Biochemist: The target is a bacterial acyl carrier protein, with this sequence: MDSIFNKVRSIVAEQLGVDEEEITPNTSFEDLNADSLDIVELIMALEEEFDIEIPDEDAEKLTTVGAAVEYIREHIK

The binder is a nanobody, numbered sequentially along its chain, and starts as: QVQLQESGGGLVQAGGSLRLSCTTSGFTDGIIAVSWFRQAPGEEREFVGAILVRDGSTDYADSVKGRFTISRDNAKNTFYLQMNSLKTEDTAVYYCAALARLEDPPGESYSYWGQGTQVTVSS

In silico complex, binder last:
Amino acid sequence: MDSIFNKVRSIVAEQLGVDEEEITPNTSFEDLNADSLDIVELIMALEEEFDIEIPDEDAEKLTTVGAAVEYIREHIK
Amino acid sequence: QVQLQESGGGLVQAGGSLRLSCTTSGFTDGIIAVSWFRQAPGEEREFVGAILVRDGSTDYADSVKGRFTISRDNAKNTFYLQMNSLKTEDTAVYYCAALARLEDPPGESYSYWGQGTQVTVSS
Repeated sequence: MDSIFNKVRSIVAEQLGVDEEEITPNTSFEDLNADSLDIVELIMALEEEFDIEIPDEDAEKLTTVGAAVEYIREHIK
Repeated sequence: QVQLQESGGGLVQAGGSLRLSCTTSGFTDGIIAVSWFRQAPGEEREFVGAILVRDGSTDYADSVKGRFTISRDNAKNTFYLQMNSLKTEDTAVYYCAALARLEDPPGESYSYWGQGTQVTVSS
């Protein structure tokens, strides 16, 4: 019951219009049919929720839900 | 070679308990998460729960929440699914899956799957 994972899952579900039940750590954003604009908006939503900055070069590597959660955990205070 | 191997499946009566193991080896890039899925005959594969390797935090499908617990062996790359208060609808082949980092490109992650272990819950 990880609060970071739950928050990320909720944000991804809202931003991409999918059910939370479709989202697992193994889920890629491509699997959810996210385009480049969707990814930019998703990254911005994550930055706001967790009060972090995600440089473009790092954001490019966050292609799965699990990767995004791990990144956030490493970068929040 | 990357390998995942499930074990611990079997026949158990409703209300009983069973512990599955997922033994991982050959992961040089590091494991981000280990997830459990299940699939009954003629049904789609269903998420059961997951553990994030970095901090051990877990999440579960609503259908198993409060009954199933995922844990990790401190000394080994073995992950467990403890299943309590089993119901006949828990009958399925259970798979573990590991999300691991790929170095290349564009820095995507990749899911590795085990062969599955059968769990049969009788009434």

Where does it sit?

Structural biologist: On a patch of helices and loops. The target's loops supply T24, P25, N26, T63 and T64, while its helices contribute F5, G66, A67, V69 and charged residues including R9, E70, R73 and E74. All structures and binding effects here are computed, not measured. Each variant makes one swap in the best binder so far, the reference.

Biochemist: Does P106->H in CDR3 weaken binding?

Structural biologist: No, it strengthens predicted binding and becomes the reference. Either residue only grazes target K61, so local contacts don't explain it. Elsewhere, binder I32 gains packing against target A67, and binder S111 a hydrogen bond to target N26's backbone. Binder D62 loses an unfavorable approach to target E21, though binder R101 loses its salt bridge to target E74.

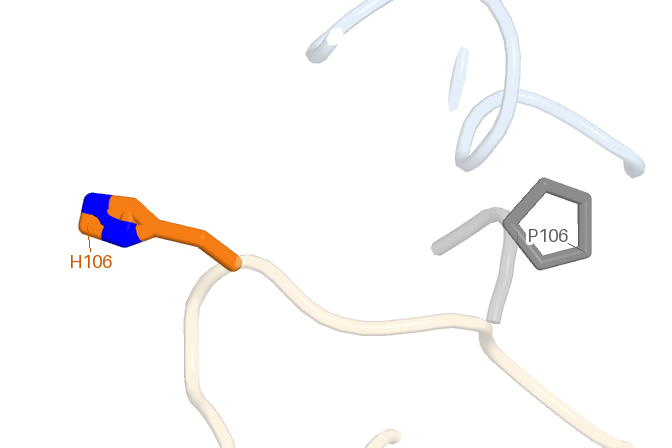
P106->H, with the old side chain gray and the new orange; target residues, blue in close-ups, are too distant to appear here. Only one of the repeated predictions is pictured each time, with dashes for its possible hydrogen bonds; the text follows the consensus of the predictions, so the two can differ.

Biochemist: How would you classify binding after S35->H in CDR1?

Structural biologist: Sharply decreased, in the prediction. The serine hydrogen-bonds to target N26, whereas histidine yields no reliable pose. Its ring probably cannot reproduce that short polar contact.

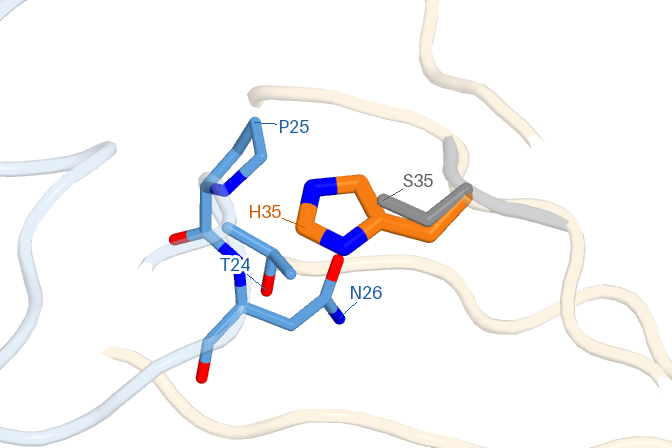
S35->H overlaid on the reference pose, beside target T24, P25 and N26.

Biochemist: Would L99->F in CDR3 be a gain or a loss?

Structural biologist: A large predicted loss. Leucine rests against target T64 and G66, and phenylalanine leaves the binder's placement uncertain. A rigid ring may fit poorly so near the target's backbone.

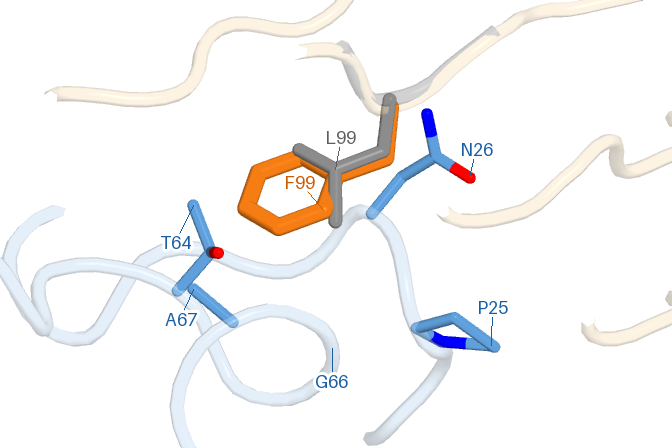
L99->F overlaid on the reference pose, near target T64, G66 and A67.

Biochemist: Does L52->F in CDR2 weaken binding?

Structural biologist: No, modelled binding strengthens, and this swap is carried forward. Leucine touches target M1 and P25; phenylalanine keeps P25 and reaches F5, G66 and V69, apparently filling a nonpolar patch better. Binder R54 also gains a salt bridge to target E70, although binder I32 loses some packing.

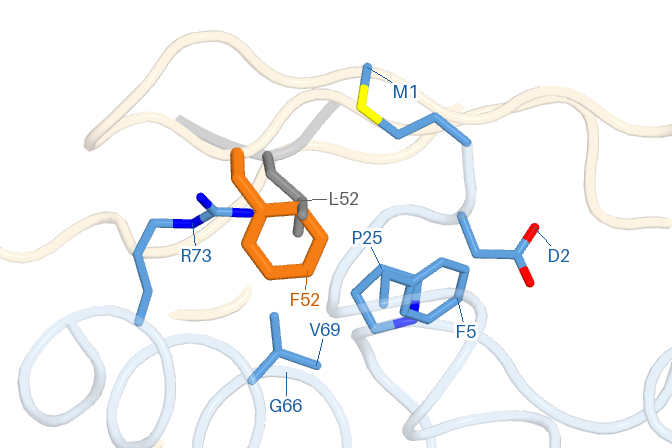
L52->F among target F5, P25, G66 and V69.

Biochemist: Is binding increased, decreased or unchanged by A50->L in CDR2?

Structural biologist: Greatly decreased, as computed. Alanine sits against target P25, and leucine adds target F5. However, binder S35 loses its bond to target N26, and binder F47 its contact with target P25, suggesting that the bulk displaces neighbors.

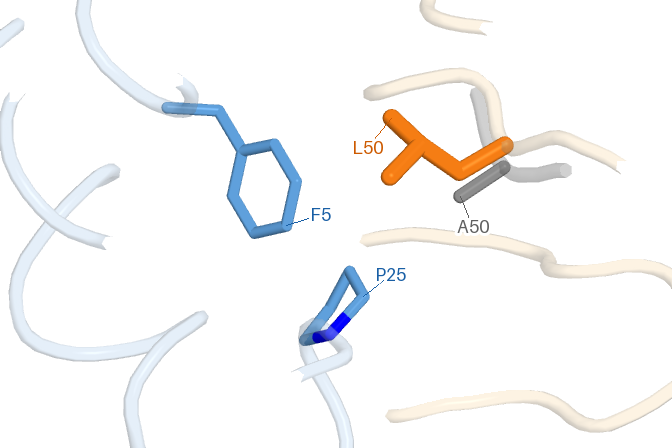
A50->L beside target F5 and P25.

Biochemist: Is A98->I in CDR3 a gain or a loss?

Structural biologist: Neither, by prediction, so the reference stands. Alanine's backbone hydrogen-bonds to target N26, while isoleucine merely brushes that residue. The contacts don't explain why this costs so little.

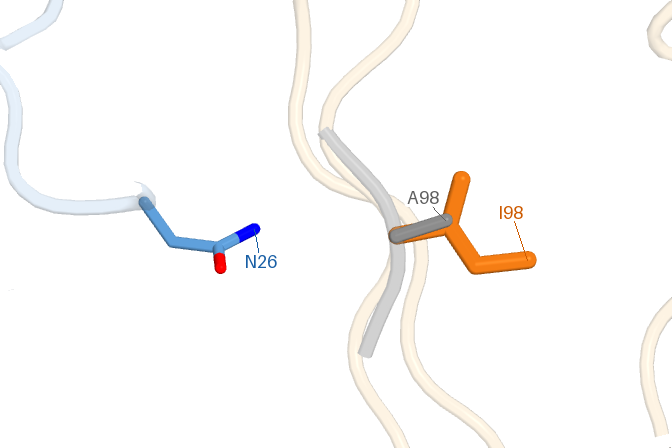
A98->I beside target N26.

Biochemist: Does S35->A weaken binding?

Structural biologist: Yes, predicted binding falls steeply. Removing the hydroxyl that bonds to target N26 leaves no dependable pose. Since smaller and larger replacements both fail, the hydroxyl itself probably matters.

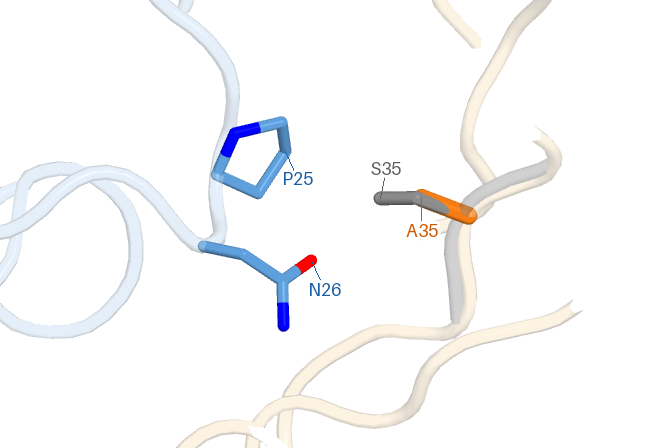
S35->A overlaid on the reference pose, near target P25 and N26.

Biochemist: How do you classify binding with S109->L in CDR3?

Structural biologist: Much decreased, in the model. Serine's hydrogen bond to target T64 gives way to packing against target A67. Binder L99 and E108 lose their packing against target T64 and T63 respectively, so leucine may crowd the loop.

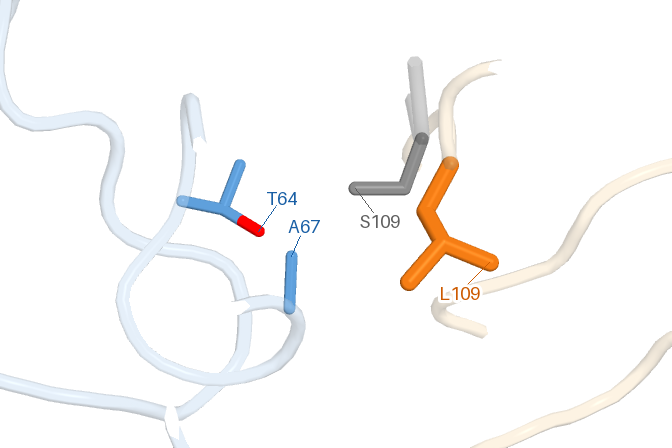
S109->L beside target T64 and A67.

Biochemist: Would A98->V be a gain or a loss?

Structural biologist: Neither is predicted, and alanine stays. Valine trades the backbone bond to target N26 for a glancing contact, and binder E108 loses packing against target T63. Neither branched side chain seems to add anything here.

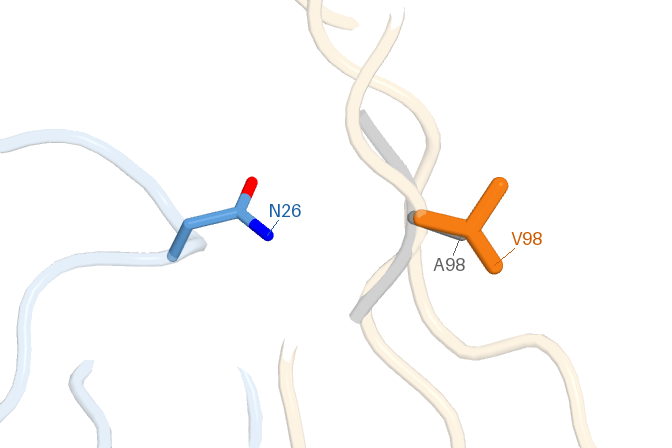
A98->V beside target N26.

Biochemist: Does L99->Y weaken binding?

Structural biologist: Yes, severely, according to the prediction. Leucine's packing against target T64 and G66 is replaced by no trustworthy arrangement. As with phenylalanine, aromatic shape is a plausible problem.

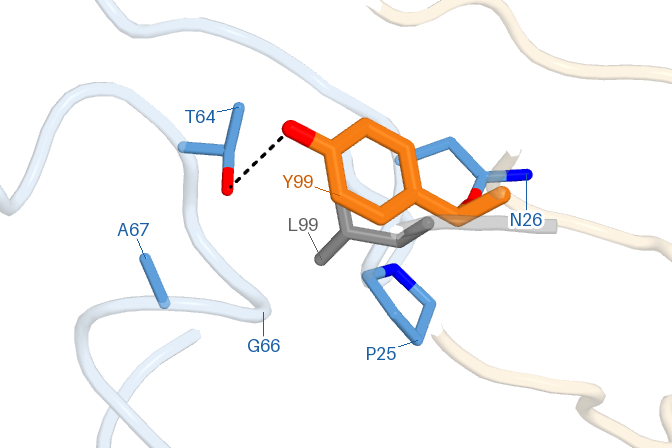
L99->Y near target T64, G66 and A67.

Biochemist: Is binding increased, decreased or unchanged with S109->A?

Structural biologist: Increased, as modelled, making this the reference. Alanine gives up the hydrogen bond to target T64 and only skims target T63, T64 and A67. Given leucine's result, smallness may matter more than that bond, though no new strong contact explains the gain.

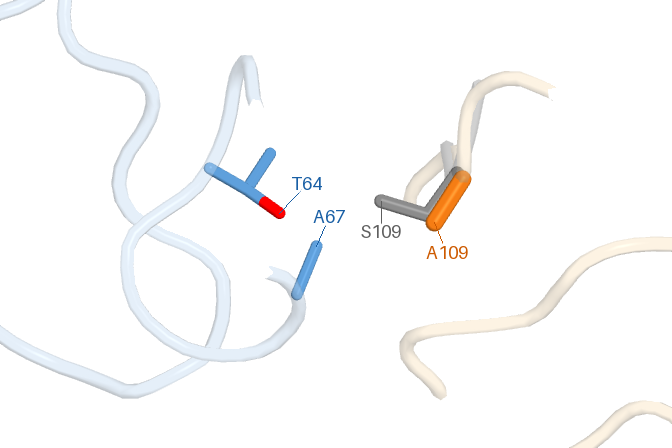
S109->A beside target T64 and A67.

Biochemist: Is A109->K a gain or a loss?

Structural biologist: A heavy predicted loss. Alanine lies lightly against target T63, T64 and A67, but lysine gives no credible pose. Its long, charged side chain probably lacks room.

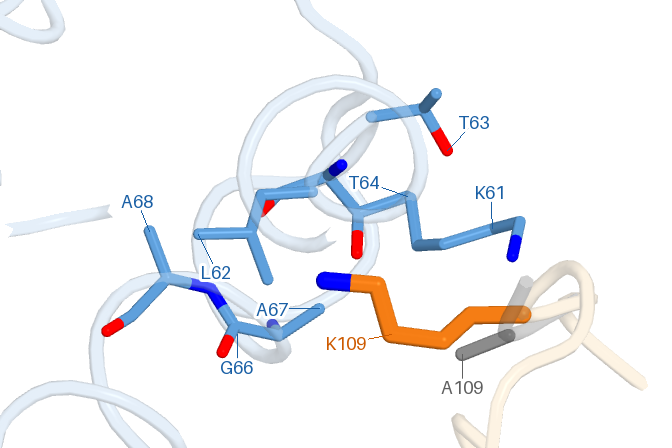
A109->K overlaid on the reference pose, near target K61, T63, T64 and A67.

Biochemist: Does S111->R in CDR3 weaken binding?

Structural biologist: Yes, computed binding is far weaker. Serine bonds to target N26, whereas arginine bonds to target M1's backbone in a shifted pose. Binder S35 and A98 also lose their bonds to target N26, so that whole polar cluster comes apart.

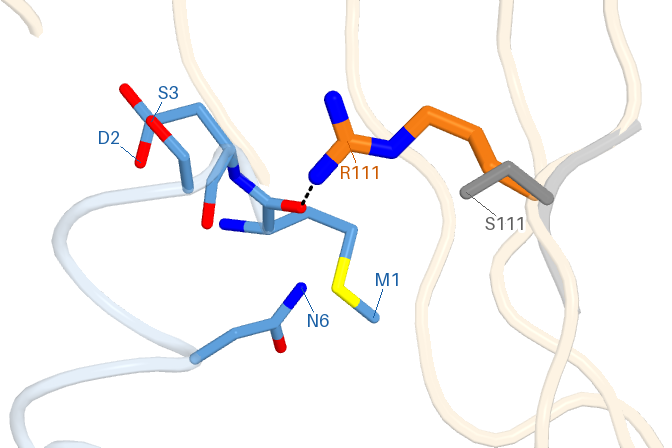
S111->R, with the reference overlaid on the variant's pose, near target M1, D2, S3 and N6.

Biochemist: How would you classify binding after I32->H in CDR1?

Structural biologist: Strongly decreased, by prediction. Isoleucine leans against target E70, and histidine produces no convincing placement. A branched hydrocarbon may suit the glutamate's nonpolar stem better than a polar ring does.

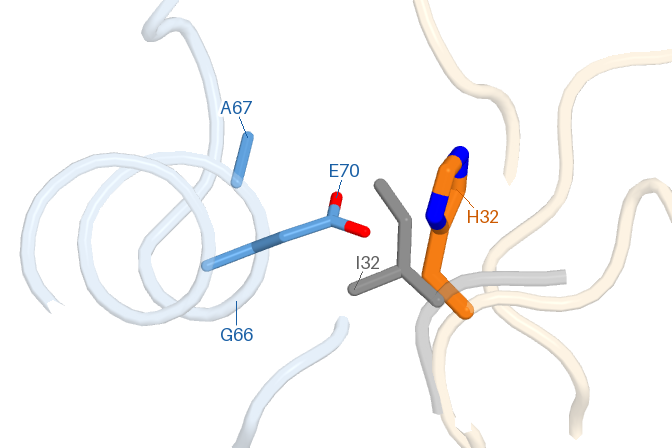
I32->H near target G66, A67 and E70.

Biochemist: Would S111->D be a gain or a loss?

Structural biologist: A major loss is expected. Serine's bond to target N26 gives way to an unresolved pose. Aspartate and arginine both fail despite opposite charges, which suggests a need for a small, neutral hydrogen-bonding group.

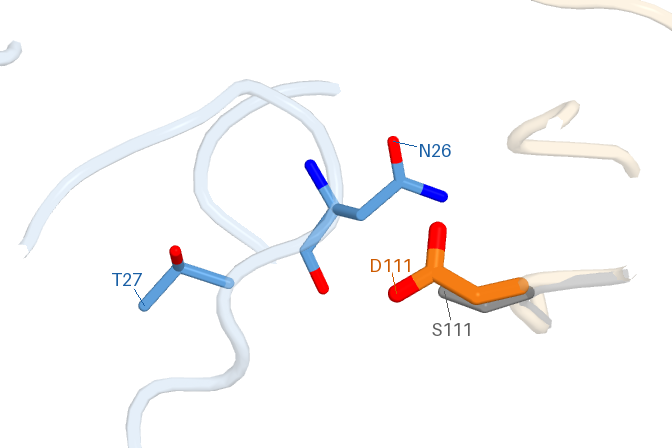
S111->D overlaid on the reference pose, beside target N26 and T27.

Biochemist: Does F52->Y weaken binding?

Structural biologist: Yes, by a wide predicted margin. Tyrosine retains target P25, G66 and V69 but loses F5. At target E70, binder R101 gains a salt bridge while binder R54 loses packing. The added hydroxyl is probably costly to bury in this nonpolar patch.

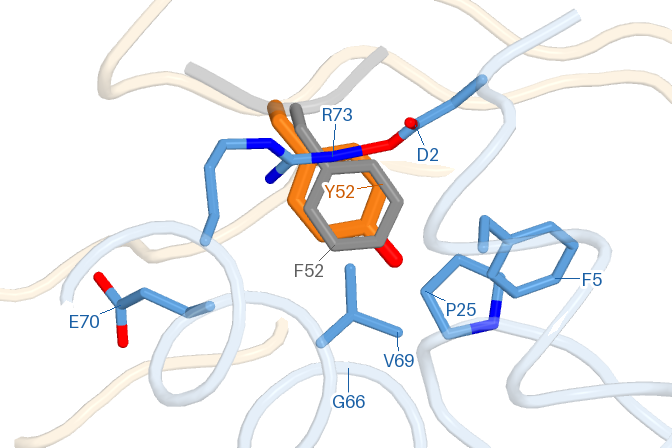
F52->Y among target F5, P25, G66, V69 and E70.

Biochemist: Is binding increased, decreased or unchanged by A97->N in CDR3?

Structural biologist: Decreased, in the model. Alanine hardly reaches target N26; asparagine presses against it, as does binder F37 now. Binder S35 and A98 lose their hydrogen bonds to that residue, so the extra packing seems to disturb a better arrangement.

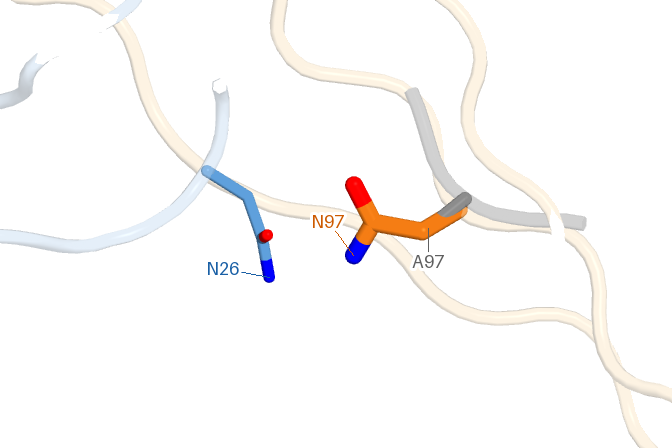
A97->N beside target N26.

Biochemist: Which design is best overall?

Structural biologist: The one combining P106->H, L52->F and S109->A. It is predicted to bind far better than the start, with a confidently modelled interface. Its sequence is: QVQLQESGGGLVQAGGSLRLSCTTSGFTDGIIAVSWFRQAPGEEREFVGAIFVRDGSTDYADSVKGRFTISRDNAKNTFYLQMNSLKTEDTAVYYCAALARLEDPHGEAYSYWGQGTQVTVSS

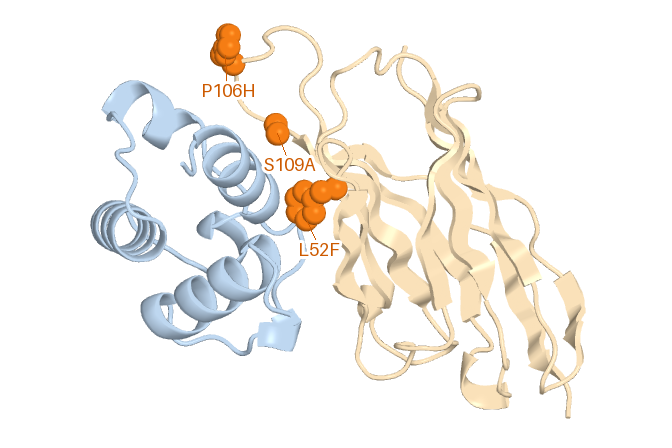
The final complex, with the target pale blue, the binder pale orange, and binder F52, H106 and A109 as orange spheres.

Biochemist: What does this target want from a binder?

Structural biologist: The predictions favor small hydrogen-bonding partners around target N26: binder S35 and S111, accompanied by the backbone of A98. They favor a hydroxyl-free aromatic ring at binder position 52, covering target F5, P25, G66 and V69. Branched aliphatic side chains suit binder L99, against target T64 and G66, and binder I32, against target E70.

Around these, binder framework residues F37 and F47 cover target T24, and binder E108 bonds to target T63. Salt bridges join binder R54 to target E70 and E74, binder D55 to target R73, and binder D59 to target R9, though no swap tests these supporting positions.

In the binder, the predictions also favor alanine at 50, 97 and 109, and histidine over proline at 106 for unclear reasons. They argue against bulk at those alanines, rings at 32 or 99, tyrosine at 52, and any extra contact that costs the serines their bonds to target N26.